Target, a regulatory LuxR family protein from Actinomycetes: MRRLGIRDRHWTAVPGKPVSGWNSLTHTEQAIAELVAQGLNNKQVAGRMYLSPHTVAHHLRQAFRKLSIASRVELTRIVIERT

Starting design, a 67-residue minibinder: MSAAERAFLYFMRYYRMALNKGASPSEVKRAYERYNKRVERLAKDNPEEFEEFVRMIDEFWAERRKQ

Backbone model:
Amino acid sequence: MRRLGIRDRHWTAVPGKPVSGWNSLTHTEQAIAELVAQGLNNKQVAGRMYLSPHTVAHHLRQAFRKLSIASRVELTRIVIERT
Amino acid sequence: MSAAERAFLYFMRYYRMALNKGASPSEVKRAYERYNKRVERLAKDNPEEFEEFVRMIDEFWAERRKQ
Repeated sequence: MRRLGIRDRHWTAVPGKPVSGWNSLTHTEQAIAELVAQGLNNKQVAGRMYLSPHTVAHHLRQAFRKLSIASRVELTRIVIERT
Repeated sequence: MSAAERAFLYFMRYYRMALNKGASPSEVKRAYERYNKRVERLAKDNPEEFEEFVRMIDEFWAERRKQ
């Protein structure tokens, strides 16, 4: 059943079509992005998720690519704006 | 055993050691260092296997989020 009148708010407030850049991230990439938005560096993120710092850096590069961004500041903005 | 699978075994040893309340700080640190070194070598020497390792990690965390 499709829910009539349901309009999800995503990154944009454009009626009818959601932007789904965030949904292209794996669960691990999303979790890493959320920790970065809290101000954690790669070593701290790695410790929280039992990853290596190299693996964290790799996931961040993939997240940047998938979101078409280039910086942690941009990533933090995206995470914060998702509320 | 593939290089990706071997790296994942190092991850699992570190993960289990980090959760083991009886492990000493030096044991946990050693397990971490071995895991980290293995992953760094894998990423440098065999990028395709490193990507497979990353998929195994993603799947591991996806499974744990169900619980």

The site comprised two helical stretches of the target, one bearing H27, T28 and A31 and the other P53, H54, T55, H58 and H59. Just before the first lay T26, and M49 and the Y50–L51–S52 loop led into the second.

At the start, F11, Y14, Y15 and A18 of binder helix 1 gathered around target Y50, as did W61 of helix 3. From helix 2, Y35 met target L51 and N36 met target S52. Along helix 3, F50 and V54 rested against target H58, and E51 hydrogen-bonded to it. Further on, D58 engaged target T26, T28 and H59, and R65 lay against target H27.

Each variant was made from the best design so far, the incumbent, and compared with it. All structures and binding effects here are model predictions, and experiments might show otherwise.

## Variant 1: V39N

With V39N in helix 2, computed binding went down. The valine had only grazed target S52 and T55, and with asparagine the binder could not be placed reliably. A polar amide may be costly in a partly covered spot that offers it no good partner. The starting design remained the incumbent.

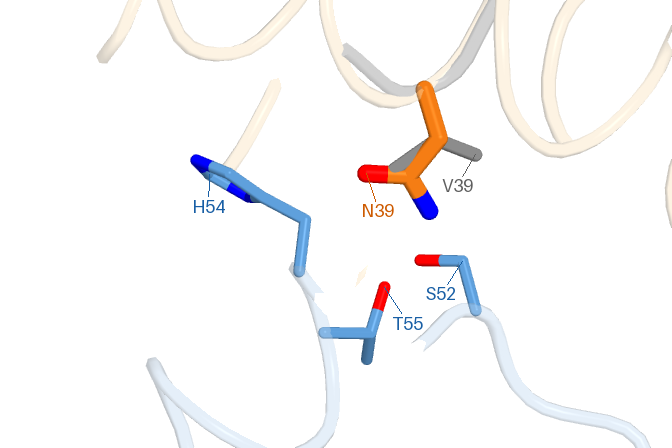
V39N near target S52, H54 and T55, with the variant laid onto the earlier pose (old side chain gray, new one orange, target residues blue). Only one of the repeated predictions is pictured each time, with dashes for its possible hydrogen bonds; the description keeps to bonds found in a majority of the models.

## Variant 2: D58Y

D58Y, in helix 3, was predicted to bind more weakly and was dropped. The aspartate had sat against target T26 while hydrogen-bonding to T28 and H59, whereas the tyrosine variant had no dependable binding mode. A bulky ring probably cannot reproduce the way a compact carboxylate fits among hydroxyl and imidazole groups.

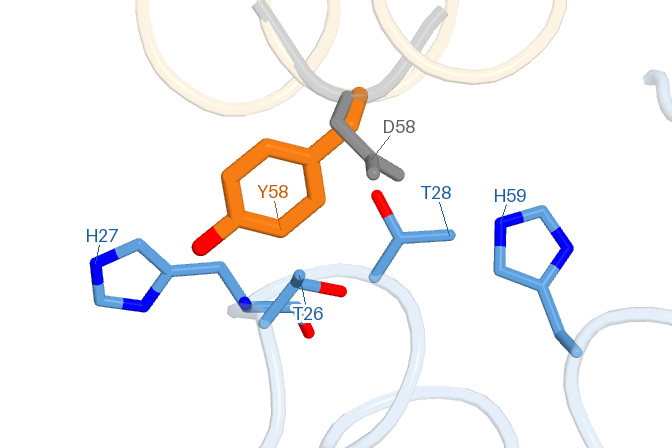
D58Y laid onto the earlier pose, with target T26, H27, T28 and H59.

## Variant 3: N36R

The helix 2 mutation N36R was computed to be unfavorable. Asparagine had rested against target S52, and arginine left the docking uncertain. Its long, charged side chain may be hard to accommodate so close to the target backbone. The binder kept N36.

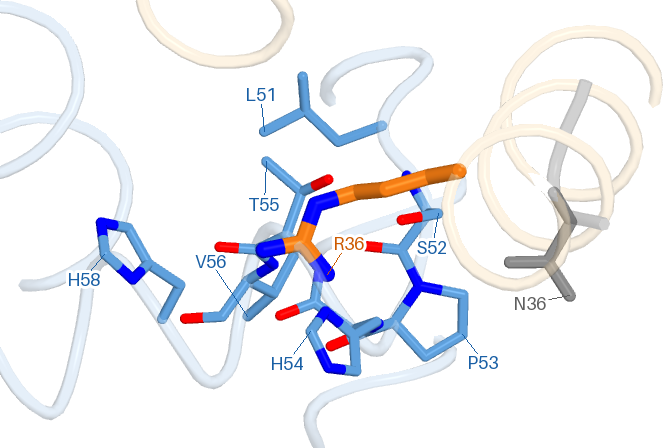
N36R laid onto the earlier pose, beside target L51 through V56 and H58.

## Variant 4: Y32N

Y32N left predicted binding about the same. This helix 2 tyrosine had brushed target L51, S52 and P53, while asparagine made no lasting contact. Elsewhere, binder D58 lost its hydrogen bond to target H59. Neither the peripheral ring nor that particular bond appeared essential, but with nothing gained the incumbent stood.

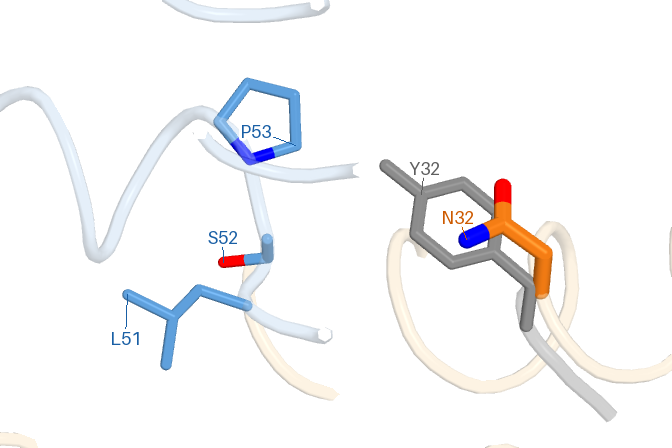
Y32N beside target L51, S52 and P53.

## Variant 5: D58K

Predicted binding was weaker with D58K. As with tyrosine, no trustworthy pose emerged to replace the one in which aspartate engaged target T26, T28 and H59. Lysine reverses the charge and can only donate hydrogen bonds through its side chain. Together, the two substitutions suggested a need for a short acceptor here, and D58 stayed.

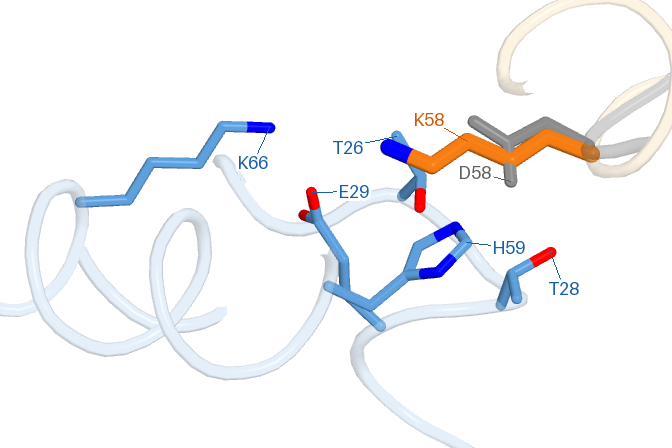
D58K laid onto the earlier pose, with target T26, T28, E29, H59 and K66.

## Variant 6: R65F

Computed binding went up with R65F, near the end of helix 3. Arginine had lain against target H27, and phenylalanine kept that contact while also reaching A31. Elsewhere, binder A43 came against target H54. A histidine ring and an alanine methyl offer a fairly nonpolar surface, which plausibly suited phenylalanine better than a charged group. This variant became the incumbent.

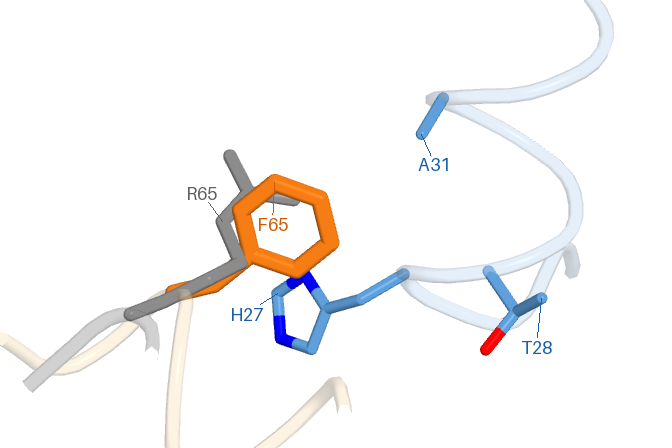
R65F with target H27, T28 and A31.

## Variant 7: Y14F

Y14F, in helix 1, was predicted to bind more weakly. Both rings rested against target Y50, so the contacts did not explain the loss. The missing hydroxyl may have mattered to solvation or to the binder's own structure. Tyrosine was retained.

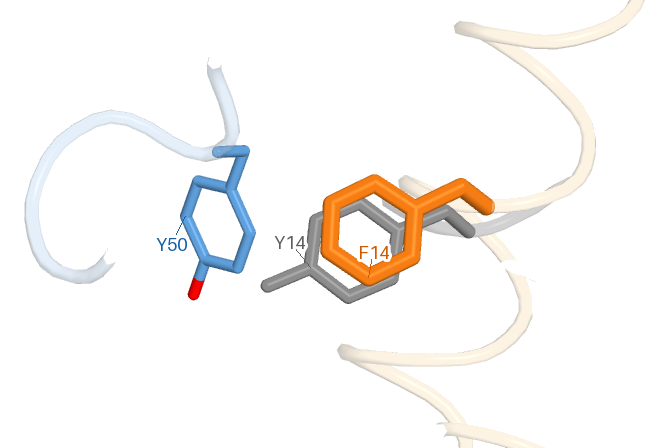
Y14F beside target Y50.

## Variant 8: E48D

E48D made no appreciable difference to computed binding. Neither side chain at this helix 3 position held any contact with the target, so shortening it while keeping the charge was understandably neutral. The incumbent was unchanged.

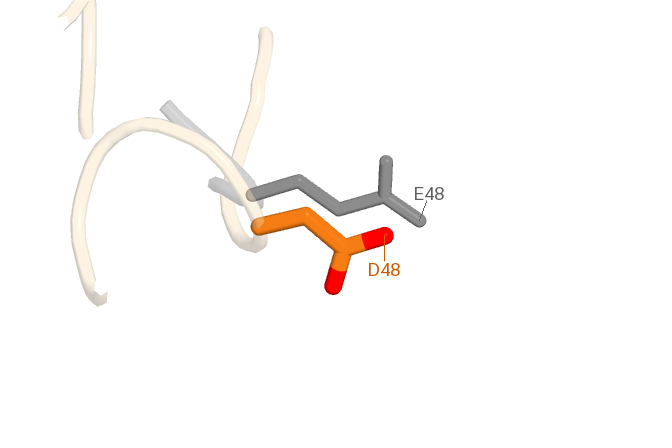
E48D, with no target residue close enough to be drawn.

## Variant 9: F65N

With F65N, predicted binding was weaker. Phenylalanine's packing against target H27 and A31 gave way to a hydrogen bond from asparagine to H27. A bond at an exposed edge competes with water and probably could not repay the lost nonpolar surface. F65 stayed in place.

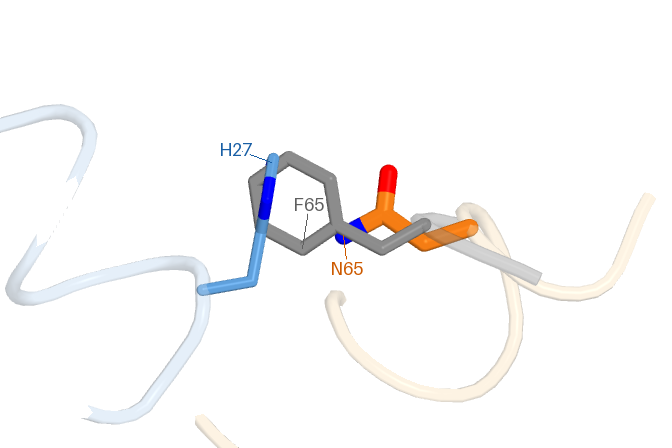
F65N beside target H27, with the old binder laid onto the new pose.

## Variant 10: F65M

Computed binding held about level with F65M. Methionine lay against target H27 but gave up the contact with A31. This suggested that a nonpolar side chain could serve without being aromatic or reaching A31. The phenylalanine design remained the incumbent.

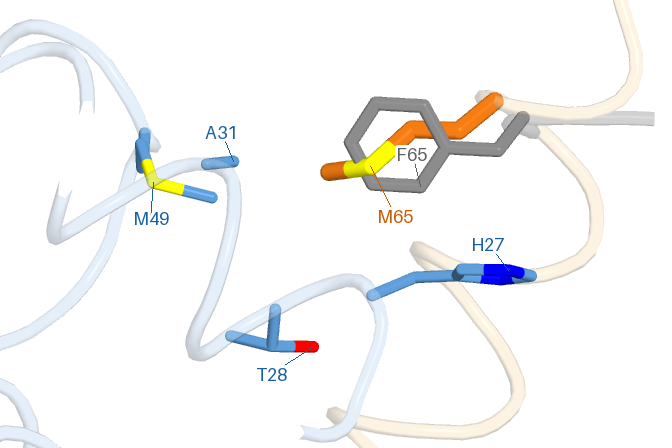
F65M with target H27, T28, A31 and M49.

## Variant 11: F65L

F65L was predicted to bind far more tightly and became the incumbent. Like methionine, leucine kept the contact with target H27 and lost A31. Elsewhere, binder Y35 gained a hydrogen bond to the backbone of target S52.

Leucine is compact, favors helices and is less flexible than methionine, so it may have let the whole binder seat better. That remained an inference, since the contacts at position 65 did not distinguish the two.

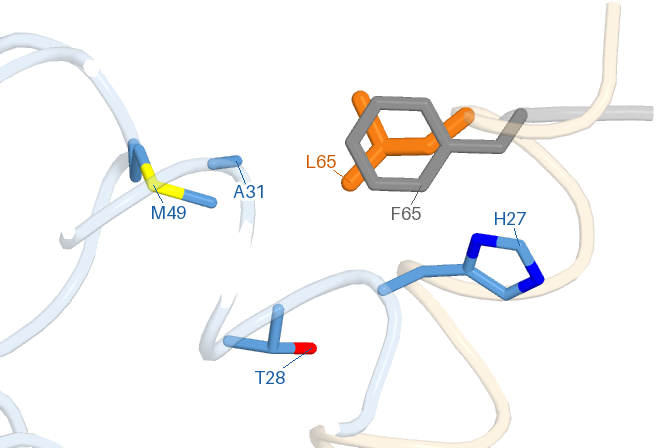
F65L with target H27, T28, A31 and M49.

## Variant 12: F53L

Computed binding went down sharply with F53L, in helix 3. The phenylalanine had made only glancing contact with target T55, yet the leucine variant could not be docked with confidence. So slight a contact hardly explained the loss, and the ring may instead have supported the binder's helical core. The mutation was discarded.

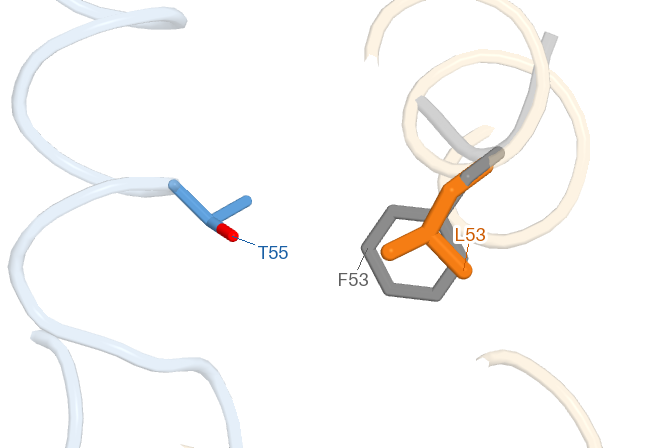
F53L near target T55.

## Variant 13: Y35F

Y35F, in helix 2, was computed to be unfavorable. Phenylalanine preserved the packing against target L51 and S52 but could not form tyrosine's hydrogen bond to the S52 backbone. The hydroxyl was the likely difference, since it can satisfy a loop's backbone group as the interface shields it from water. Y35 was kept.

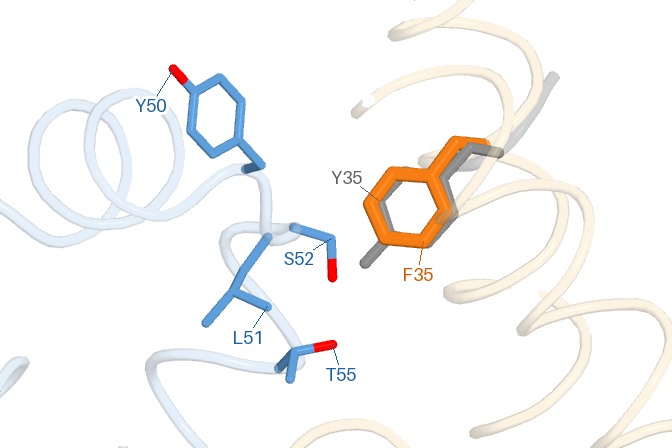
Y35F with target Y50, L51, S52 and T55.

## Variant 14: Y14F

Y14F, now made in the L65 background, again gave weaker predicted binding and was not adopted. Either ring still lay against target Y50. The repeat strengthened the case for the hydroxyl without revealing its role.

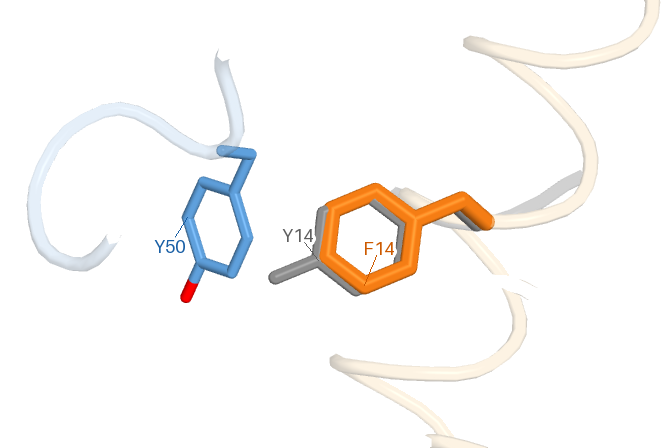
Y14F beside target Y50.

## Variant 15: V54L

Predicted binding was much weaker with V54L, in helix 3. Valine had sat against target H58, and leucine left the complex without a credible pose. Both are hydrophobic, so size and shape were the probable cause: the longer side chain may have held the helix away from the target. The incumbent kept its valine.

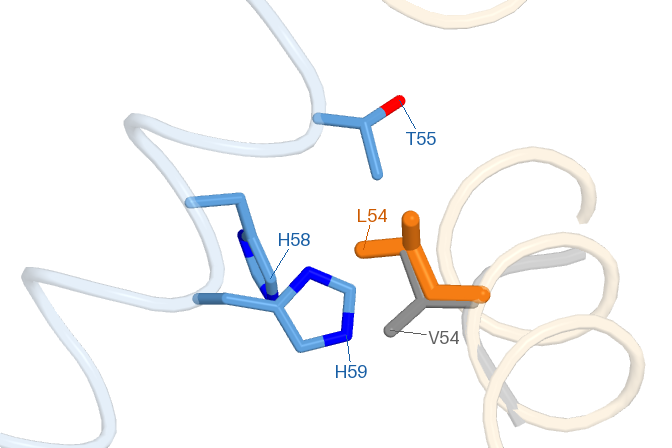
V54L with target T55, H58 and H59.

## Variant 16: E40H

E40H lowered computed binding and was set aside. Neither residue at this helix 2 position made a persistent contact with the target, leaving no direct explanation. Removing a negative charge might have altered longer-range electrostatics or helix stability.

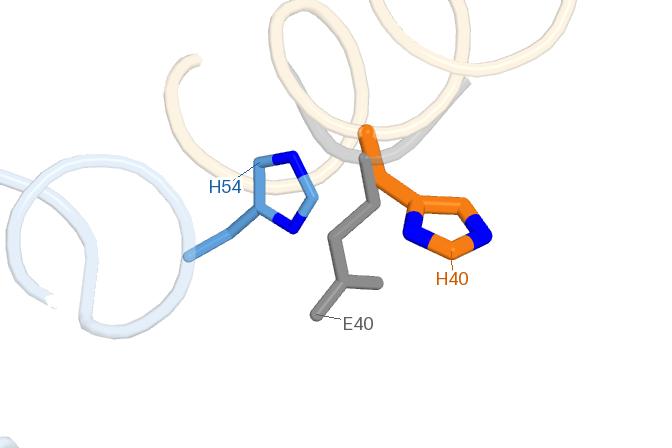
E40H near target H54.

## Variant 17: L19Q

For L19Q, in helix 1, predicted binding was essentially unchanged. Leucine had only skimmed target Y50, whereas glutamine hydrogen-bonded to it. At the rim of the interface, that bond may have been worth little more than the bonds to water it replaced. The incumbent stood.

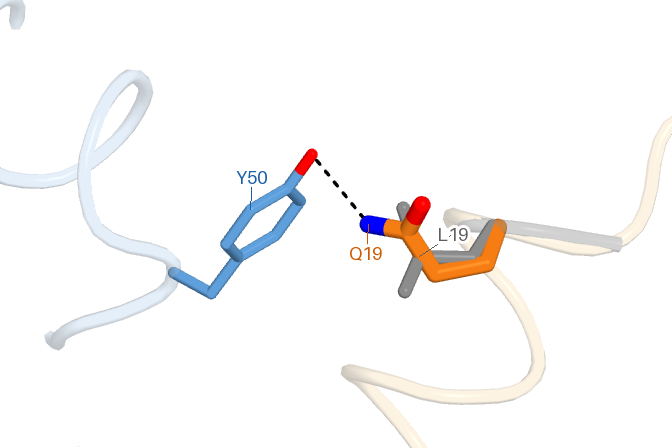
L19Q beside target Y50.

## Variant 18: W61Y

Computed binding went up with W61Y, in helix 3. In the incumbent, tryptophan lay against target T28, M49 and Y50 and hydrogen-bonded to the M49 backbone. Tyrosine kept that bond and the T28 and M49 contacts but let go of Y50. The smaller ring may have fitted with less strain while still supplying a donor, though the contacts alone did not account for the gain. This variant took over as the incumbent.

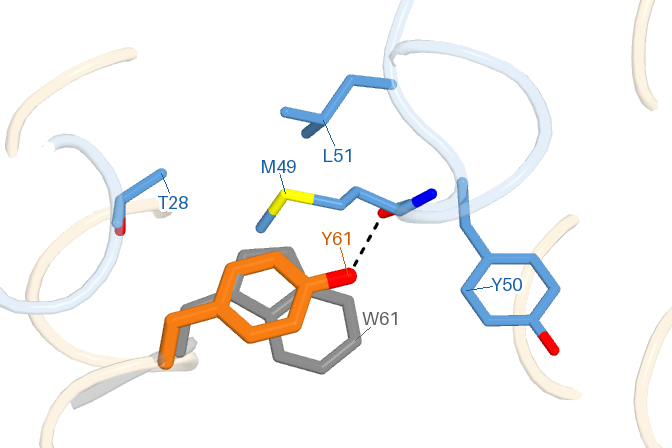
W61Y with target T28, M49, Y50 and L51.

## Variant 19: L19R

L19R was computed to be about neutral and was not carried forward. Arginine lay more fully against target Y50 than leucine had. As with glutamine, extra contact brought no clear benefit, suggesting a tolerant position at the edge of the site.

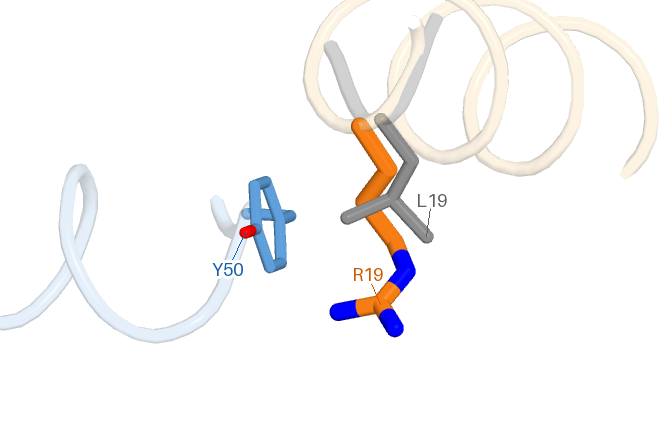
L19R beside target Y50.

## The final design

The best design overall was variant 18, carrying W61Y+R65L: MSAAERAFLYFMRYYRMALNKGASPSEVKRAYERYNKRVERLAKDNPEEFEEFVRMIDEFYAERLKQ

Its predicted binding was far stronger than that of the starting design, and its interface was modelled with confidence.

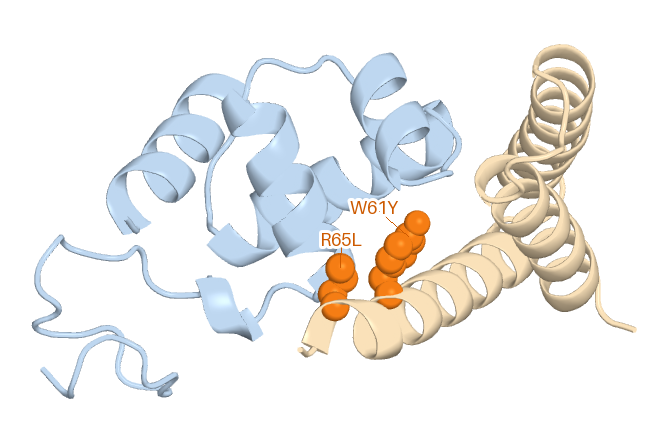
The whole final complex, target pale blue and binder pale orange, with the side chains that differ from the start as orange spheres.

## What the target wants

The predictions favored nonpolar cover for the target's loop. Binder F11, Y14, Y15 and A18 surrounded target Y50, Y35 and I57 met target L51, and Y35 and V39 met target S52. Tyrosine was preferred to phenylalanine at binder positions 14 and 35, although the Y35 backbone hydrogen bond was not seen in the final model.

Around the target's H54 and H58, close fit seemed to matter. Binder A43 and F50 covered H54, while F50, V54 and a hydrogen bond from E51 engaged H58. The binder's small V54 and aromatic F53 were each strongly favored over leucine.

Target T26, T28 and H59 were best served by a short acceptor, binder D58, which hydrogen-bonded to each in the final design. At binder position 61 the predictions favored tyrosine, a modest ring able to bond to the target's M49 backbone. Target H27, flanked by binder A62, preferred a nonpolar partner at position 65, above all leucine.

The predictions argued against a bulky or positive residue at binder position 58, a polar or charged one at 65, asparagine at 39, arginine at 36 and histidine at 40. Binder positions 19, 32 and 48 tolerated the mutations tried, and added contact at the rim did not by itself strengthen computed binding.